The starting design was a 124-residue nanobody directed at MoeD, a predicted molybdopterin biosynthesis protein from bacteria.

Target sequence: MIKIHLNLFVTLSKYLPENSECFEIFENTSVEKLIFDLGIPLDFVKLIFINGKRQDLNYQLKHNDRVGLFPPVGGG

Starting design: QVQLQESGGGLVQAGGSLRLSCTTSGFTSSRDVHSWFRQAPGEEREFVGAINRSGSYIDYADSVKGRFTISRDNAKNTFYLQMNSLKTEDTAVYYCAKTVIIEYGDEEYVSEYWGQGTQVTVSS

A model of the two together, with the target as the first chain:
């Protein structure tokens, strides 16, 4: 088990689990698997940030990663 | 780099109205998103609503839809939360937040900034 910090931006905050600041996951968890496990439809996540930097769904999560999920807020 | 300050909180009777303001300074980009959150004692922080810079995206938590309105005045670098038909369960500290996405080369970075909060108390 590894621990990560979750920051779910804007409307995604409603999917934030208990203990999001120290959230336990299995080793070798991808961001895509994390999104699925959190119950977030994949279409609701536009951008993925790891430690503040944009990453993709295949990123393999590491102990102490700060994970940010950002929804589609486009318009205009 | 980015500073946010809330104002306009206070004591109001149930059924009343209150308008919160969030004044920002510092960096601004076309991809900015301004959000309001609230936190009651002993509870987790709750999303209230958000607006993007152009105003083309506006969204609200279900608990406040129809009662709260977010707007912005870009000339004053100020964001507003108009709260109508207030209920005792709206009592909380209200925070404004700004999310900024910055491009550097082919990479994108996110930063999030928070105000210090303003208390809203709704009495019965």
């Amino acid at each position: 088990m590894i621990k990560i910090h979750l920051n779910l931006f804007v409307t995604l905050s409603k999917y934030l689990p208990e203990n999001s600041e120290c959230f336990e996951i299995f080793e070798n968890t991808s961001v895509e698997k994390l999104i699925f496990d959190l119950g977030i439809p994949l279409d609701f996540v536009k951008l993925i940030f790891i430690n503040g930097k944009r990453q993709d769904l295949n990123y393999q999560l590491k102990h102490n990663d700060r994970v940010g999920l950002f929804p589609p807020v486009g318009g205009g | 780099q980015v500073q946010l300050q809330e104002s306009g909180g206070g004591l109001v009777q149930a059924g009343g109205s209150l308008r919160l303001s969030c004044t920002t300074s510092g960096f601004t980009s076309s991809r900015d998103v301004h959000s309001w959150f609230r936190q009651a004692p002993g509870e987790e922080r709750e999303f209230v609503g958000a607006i993007n810079r152009s105003g083309s995206y506006i969204d609200y938590a279900d608990s406040v839809k129809g009662r709260f309105t977010i707007s912005r005045d870009n000339a004053k670098n100020t964001f507003y939360l108009q709260m109508n038909s207030l209920k005792t369960e709206d009592t909380a500290v209200y925070y404004c937040a700004k999310t900024v996405i910055i491009e550097y080369g082919d990479e994108e970075y996110v930063s999030e900034y928070w105000g210090q909060g303003t208390q809203v108390t709704v009495s019965s």

All structures and binding outcomes described here were computed rather than measured. Residues are numbered sequentially along each chain, not by an antibody scheme.

The nanobody's third binding loop, CDR3, lay against the target's Phe9, Phe49 and Phe70. It also formed backbone hydrogen bonds with target Gly52 and Arg54, and salt bridges with Lys53 and Arg54. CDR1, CDR2 and framework residue Phe47 together covered the target's Val10, Thr11 and Val73. Each mutant was made from the best design so far, and all mutations were in the binder.

## Mutant 1: Val110 to Ile

Val110, in CDR3, touched target Phe9, Phe49 and Gly52, sharing a backbone hydrogen bond with the glycine. Predicted binding improved with Ile, and the mutation was kept. Ile110 retained these contacts and also reached Phe70, although binder Glu112 lost a hydrogen bond to target Asn7. The extra carbon probably filled the space among the aromatic rings more completely.

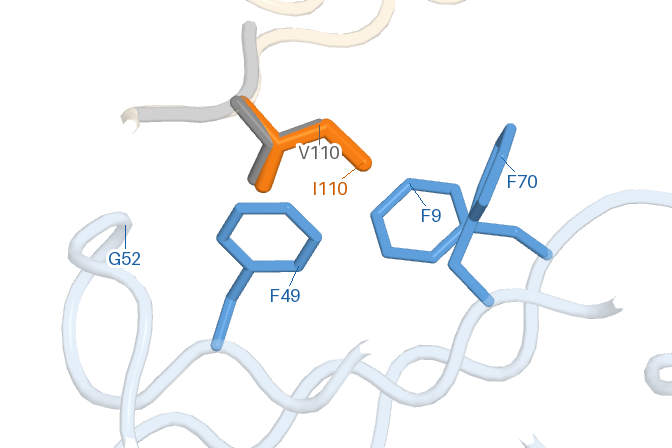
Val110 (gray) to Ile (orange), with target Phe9, Phe49, Gly52 and Phe70 in blue. Only one of the repeated predictions is pictured each time, with dashes for its possible hydrogen bonds; the discussion ignores those that don't recur across predictions.

## Mutant 2: Glu108 to Arg

Glu108, in CDR3, held target Arg54 through packing, a salt bridge and a backbone hydrogen bond. Against the best design so far, the Arg mutant was predicted to be a far weaker binder and was discarded. It could not be placed reliably on the target. Reversing the charge probably turned attraction into repulsion.

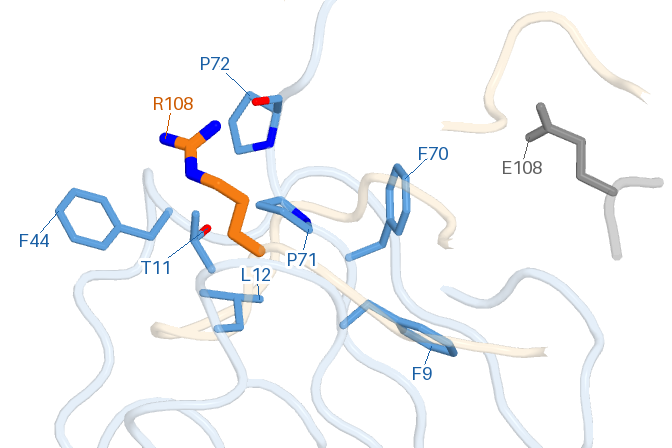
Glu108 to Arg, overlaid on the earlier design's pose, with target residues including Phe9, Phe44 and Phe70.

## Mutant 3: Arg31 to Asn, Tyr109 to Trp

Arg31, in CDR1, sat near the like-charged target Arg54, while Tyr109, in CDR3, rested on target Lys53. The computed consequence was weakened binding, and neither mutation was kept. Asn31 made no stable contact, and Trp109 touched Gly52 as well as Lys53. These seemingly favorable changes did not explain the loss.

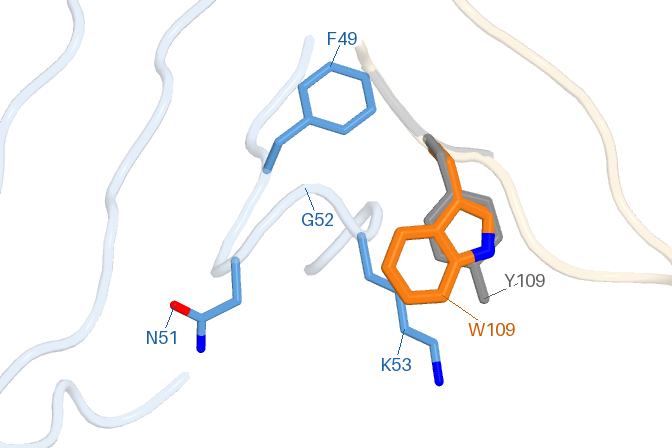
Tyr109 to Trp, with target Phe49, Asn51, Gly52 and Lys53.

## Mutant 4: Ile101 to Val, Ile110 to Trp

Both CDR3 isoleucines touched target Phe49 and Phe70, with Ile110 also meeting Phe9 and Gly52. Modelled binding was severely impaired, and the pair was dropped. No dependable pose emerged. Valine may have left a gap, or tryptophan may have crowded the aromatic patch.

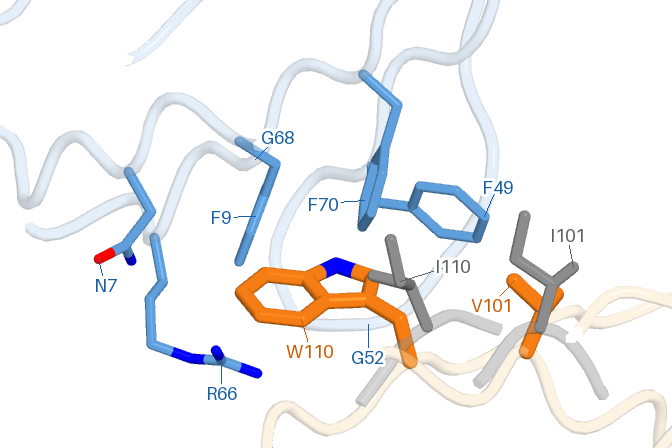
Ile101 to Val and Ile110 to Trp, with target residues including Phe9, Phe49 and Phe70.

## Mutant 5: Thr99 to Val, Tyr104 to Glu

In CDR3, Thr99 lay against target Phe9 and Phe70, while Tyr104 had no lasting contact. The mutant was predicted to bind about as well as the best design so far and was not adopted. Val99 touched the same rings, Glu104 stayed free of the target, and binder Glu112 regained its hydrogen bond to target Asn7. Valine's resemblance to threonine in shape probably preserved the fit.

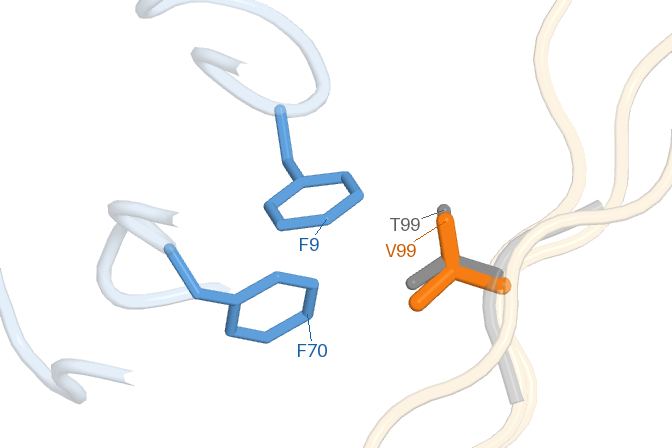
Thr99 to Val, with target Phe9 and Phe70.

## Mutant 6: Ile101 to Arg, Ile110 to Leu

These two isoleucines together covered target Phe9, Phe49 and Phe70. The predicted result of replacing them was greatly weakened binding, so both stayed. The mutant's position on the target was uncertain. Burying arginine's charge against nonpolar rings was a likely cost, though leucine's different branching may also have contributed.

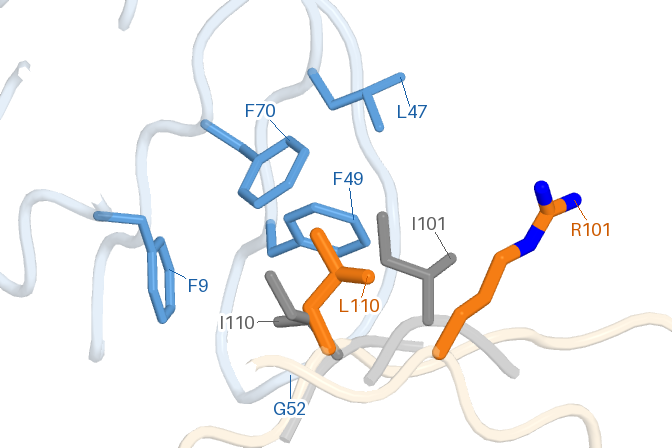
Ile101 to Arg and Ile110 to Leu, overlaid on the earlier design's pose, with target residues including Phe9, Phe49 and Phe70.

## Mutant 7: Ile101 to Glu, Tyr109 to Thr

Ile101 contacted target Phe49 and Phe70, and Tyr109 contacted target Lys53. Computed binding was sharply impaired, with no reliable pose, and the mutant was set aside. A carboxylate would shed water for little return on this hydrophobic surface, and threonine may have been too short to cover the lysine.

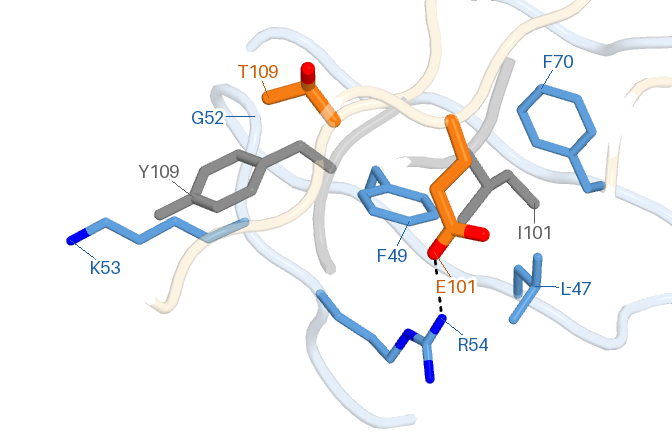
Ile101 to Glu and Tyr109 to Thr, with target residues including Phe49, Lys53 and Phe70.

## Mutant 8: Glu108 to Asp

This mutation shortened the acidic partner of target Arg54 by one carbon. The mutant was expected to bind more weakly than the best design so far, and Glu108 remained. Asp108 kept the packing, salt bridge and backbone hydrogen bond, so no lost contact explained the result. The longer glutamate may have met the arginine with better geometry.

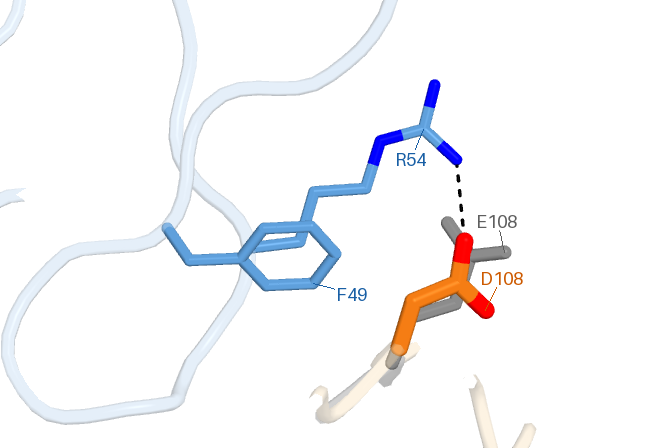
Glu108 to Asp, with target Phe49 and Arg54.

## Mutant 9: Thr99 to Val

Thr99, which touched target Phe9 and Phe70, was now changed alone. The modelled consequence was essentially preserved binding, and threonine was retained. Val99 met both rings, suggesting that shape mattered more here than the hydroxyl group.

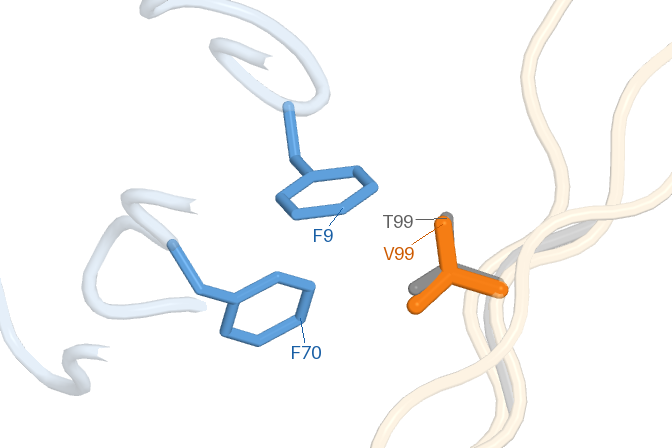
Thr99 to Val, beside target Phe9 and Phe70.

## Mutant 10: Ser35 to Leu, Tyr57 to Asp

Ser35, in CDR1, only grazed target Val10, while Tyr57, in CDR2, leaned on target Val73. Predicted binding was heavily impaired, and neither mutation was carried forward. No trustworthy complex was obtained. Aspartate may have forfeited the ring's nonpolar packing, or leucine may have lacked room.

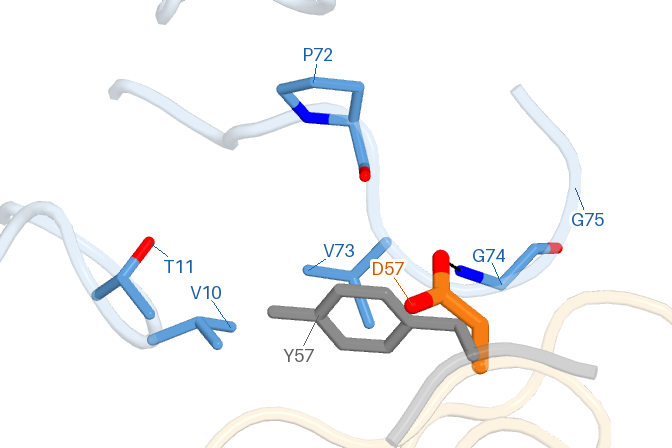
Tyr57 to Asp, with target residues including Val10, Thr11 and Val73.

## Mutant 11: Tyr109 to Gln

Tyr109 lay along target Lys53. Compared with the best design so far, the Gln mutant was modelled as a much weaker binder and was discarded. Its pose was unresolved. A flexible amide was probably a poor substitute for a flat ring, which can cover lysine's hydrocarbon chain and may also support the loop.

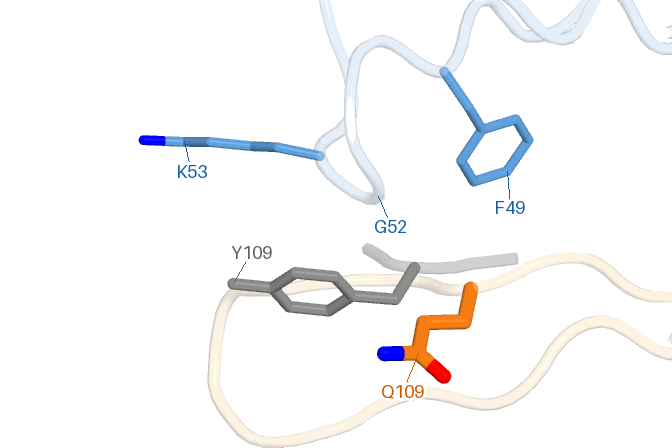
Tyr109 to Gln, with target Phe49, Gly52 and Lys53.

## Mutant 12: Tyr57 to Trp

Tyr57 had target Val73 as its only packing partner. The predicted effect of Trp was strengthened binding, and this became the best design so far. Trp57 spanned Val10, Thr11 and Val73, and binder Val33 also gained contact with Val10. The larger ring probably helped by bridging two stretches of the target chain.

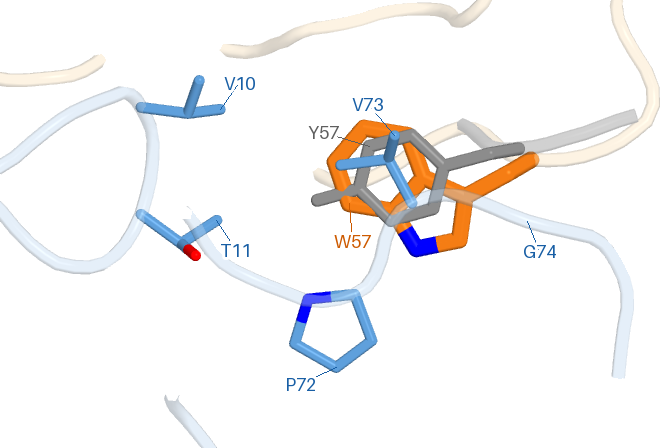
Tyr57 to Trp, with target residues including Val10, Thr11 and Val73.

## Mutant 13: Glu107 to Asp, Glu112 to Gln

In CDR3, Glu107 packed against target Lys53 and formed a salt bridge with it, while Glu112 touched target Phe9. Computed binding improved, and both mutations were kept. The new residues made the same contacts, leaving the gain without an obvious cause. A neutral amide may have been easier to accommodate beside Phe9 than a charge, but this mutant did not separate the two mutations.

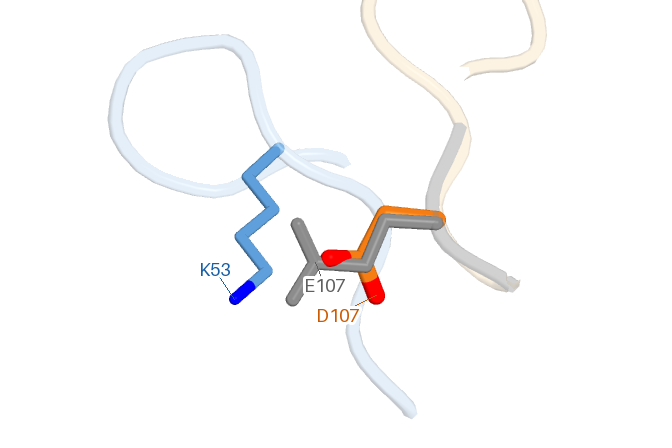
Glu107 to Asp, with target Lys53.

## Mutant 14: His34 to Asp, Ser111 to Tyr

Neither His34, in CDR1, nor Ser111, in CDR3, consistently touched the target. The mutant was predicted to bind more strongly than the best design so far and replaced it. Neither new residue made a stable contact, so the interface offered no explanation. One or both may have influenced the shape of the loops.

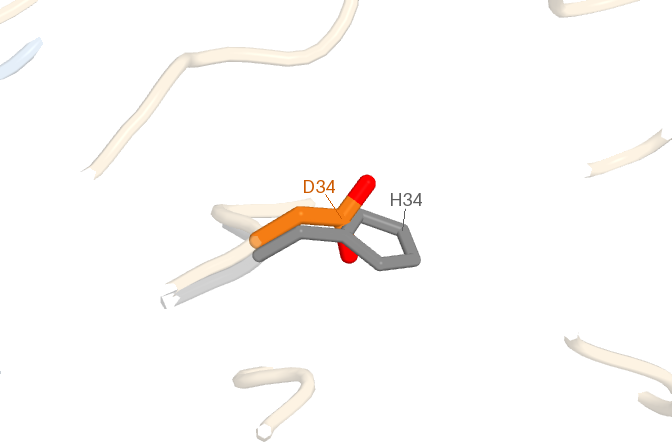
His34 to Asp, with no target residue near enough to be drawn.

## Mutant 15: Ile101 to Phe, Tyr109 to Ile

Ile101 sat against target Phe49 and Phe70, and Tyr109 against target Lys53. The computed result was far weaker binding, and the pair was rejected. The mutant found no convincing pose. Nonpolar character alone was apparently insufficient: phenylalanine may have been too bulky at 101, or the ring may have been missed at 109.

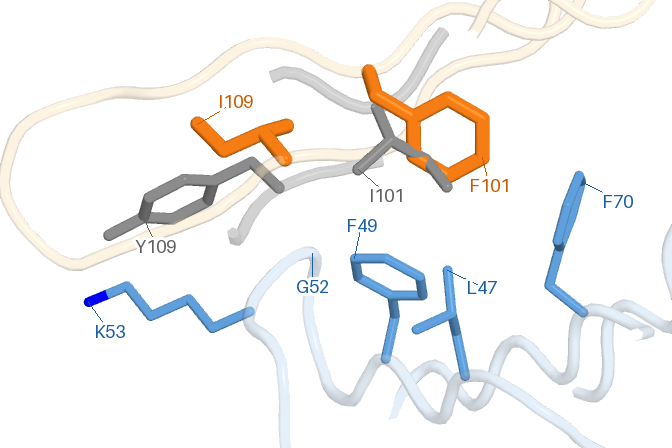
Ile101 to Phe and Tyr109 to Ile, with target residues including Phe49, Lys53 and Phe70.

## Mutant 16: Tyr109 to Phe

This mutation removed only the hydroxyl from the ring resting on target Lys53. Predicted binding was roughly preserved, and tyrosine stayed. Phe109 made the same contact. Together with the glutamine result, this suggested that the ring was the useful part of the side chain.

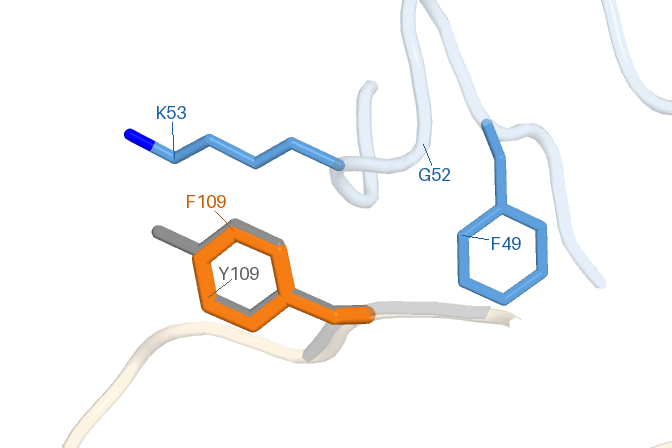
Tyr109 to Phe, with target Phe49, Gly52 and Lys53.

## Mutant 17: Trp57 to Tyr, Gln112 to Glu

Two positions reverted to their starting residues: Trp57 had covered target Val10, Thr11 and Val73, and Gln112 had touched target Phe9. The mutant was expected to bind far more weakly than the best design so far and was dropped. Tyr57 reached only Val73, while Glu112 still met Phe9. Lost packing and the restored charge may both have contributed.

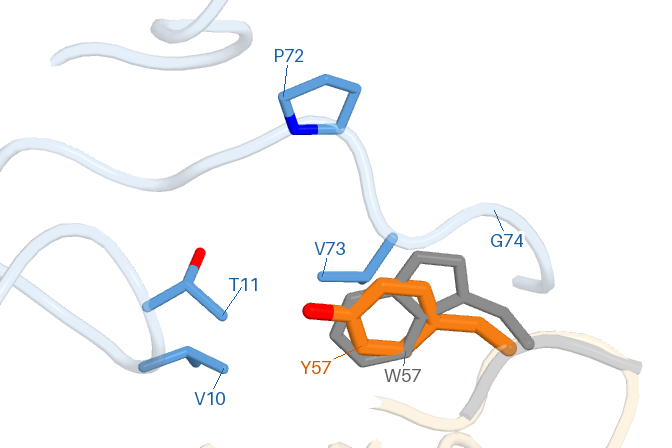
Trp57 to Tyr, with target residues including Val10, Thr11 and Val73.

## Mutant 18: Trp57 to Tyr

Trp57, spanning target Val10, Thr11 and Val73, was next reverted alone. The modelled consequence was weakened binding, so tryptophan remained. Tyr57 again touched only Val73, supporting the value of the broader ring. The loss was smaller than in the double reversion, which implied that Gln112 had a benefit of its own.

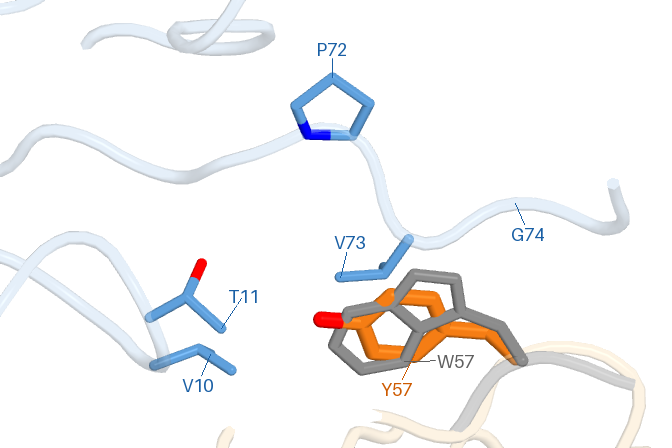
Trp57 to Tyr, beside target Val10, Thr11, Pro72, Val73 and Gly74.

## Mutant 19: Asn52 to Val, Trp57 to Tyr

Asn52, in CDR2, hydrogen-bonded to the backbone of target Val73, while Trp57 covered that residue, Val10 and Thr11. Predicted binding was greatly impaired, and neither mutation was kept. Val52 and Tyr57 both packed against Val73, but the hydrogen bond was gone. Because the loss exceeded that from Tyr57 alone, nonpolar contact at 52 probably could not replace this bond.

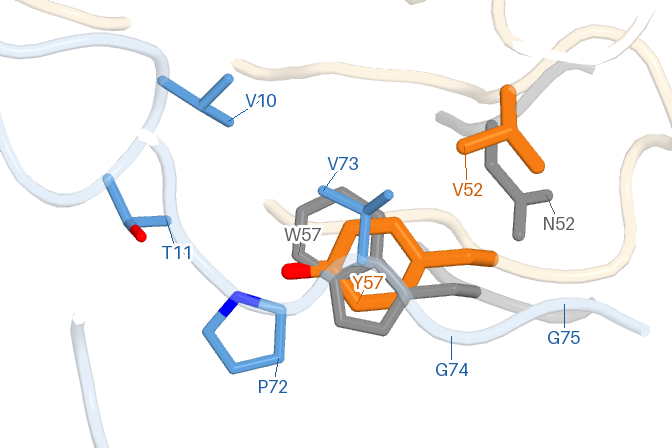
Asn52 to Val and Trp57 to Tyr, with target residues including Val10, Thr11 and Val73.

## The final design and the target's preferences

The best design overall was mutant 14, which carried Val110 to Ile, Tyr57 to Trp, Glu107 to Asp, Glu112 to Gln, His34 to Asp and Ser111 to Tyr. It was predicted to bind far better than the starting design, and its interface was modelled with confidence.

Final design: QVQLQESGGGLVQAGGSLRLSCTTSGFTSSRDVDSWFRQAPGEEREFVGAINRSGSWIDYADSVKGRFTISRDNAKNTFYLQMNSLKTEDTAVYYCAKTVIIEYGDDEYIYQYWGQGTQVTVSS

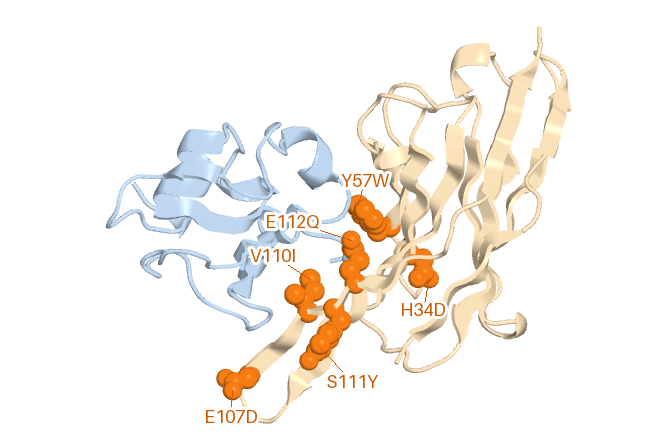
The final complex, with the target pale blue, the binder pale orange and side chains that differ from the start as orange spheres.

Against the target's Phe9, Phe49 and Phe70, the predictions favored uncharged binder residues of moderate size: Ile at 101 and 110, Thr or Val at 99, and Gln at 112. Along target Lys53 and Arg54, they favored Glu over Asp at 108 and Tyr or Phe at 109, with an acid at 107 supplying another salt bridge. Over target Val10, Thr11 and Val73, they favored the broad ring of Trp57 and the hydrogen bond of Asn52, alongside the binder's untested Val33, Phe47 and Asp59. Binder Asp34 and Tyr111 were favored as a pair, without stable target contact.

The changes to avoid, by these predictions, were reversing the charge at 108, removing the ring at 109 and giving up the hydrogen bond at 52. Charged or resized residues at 101, Trp or Leu at 110, and Asp at 57 also accompanied large losses, though each was seen only alongside a second mutation.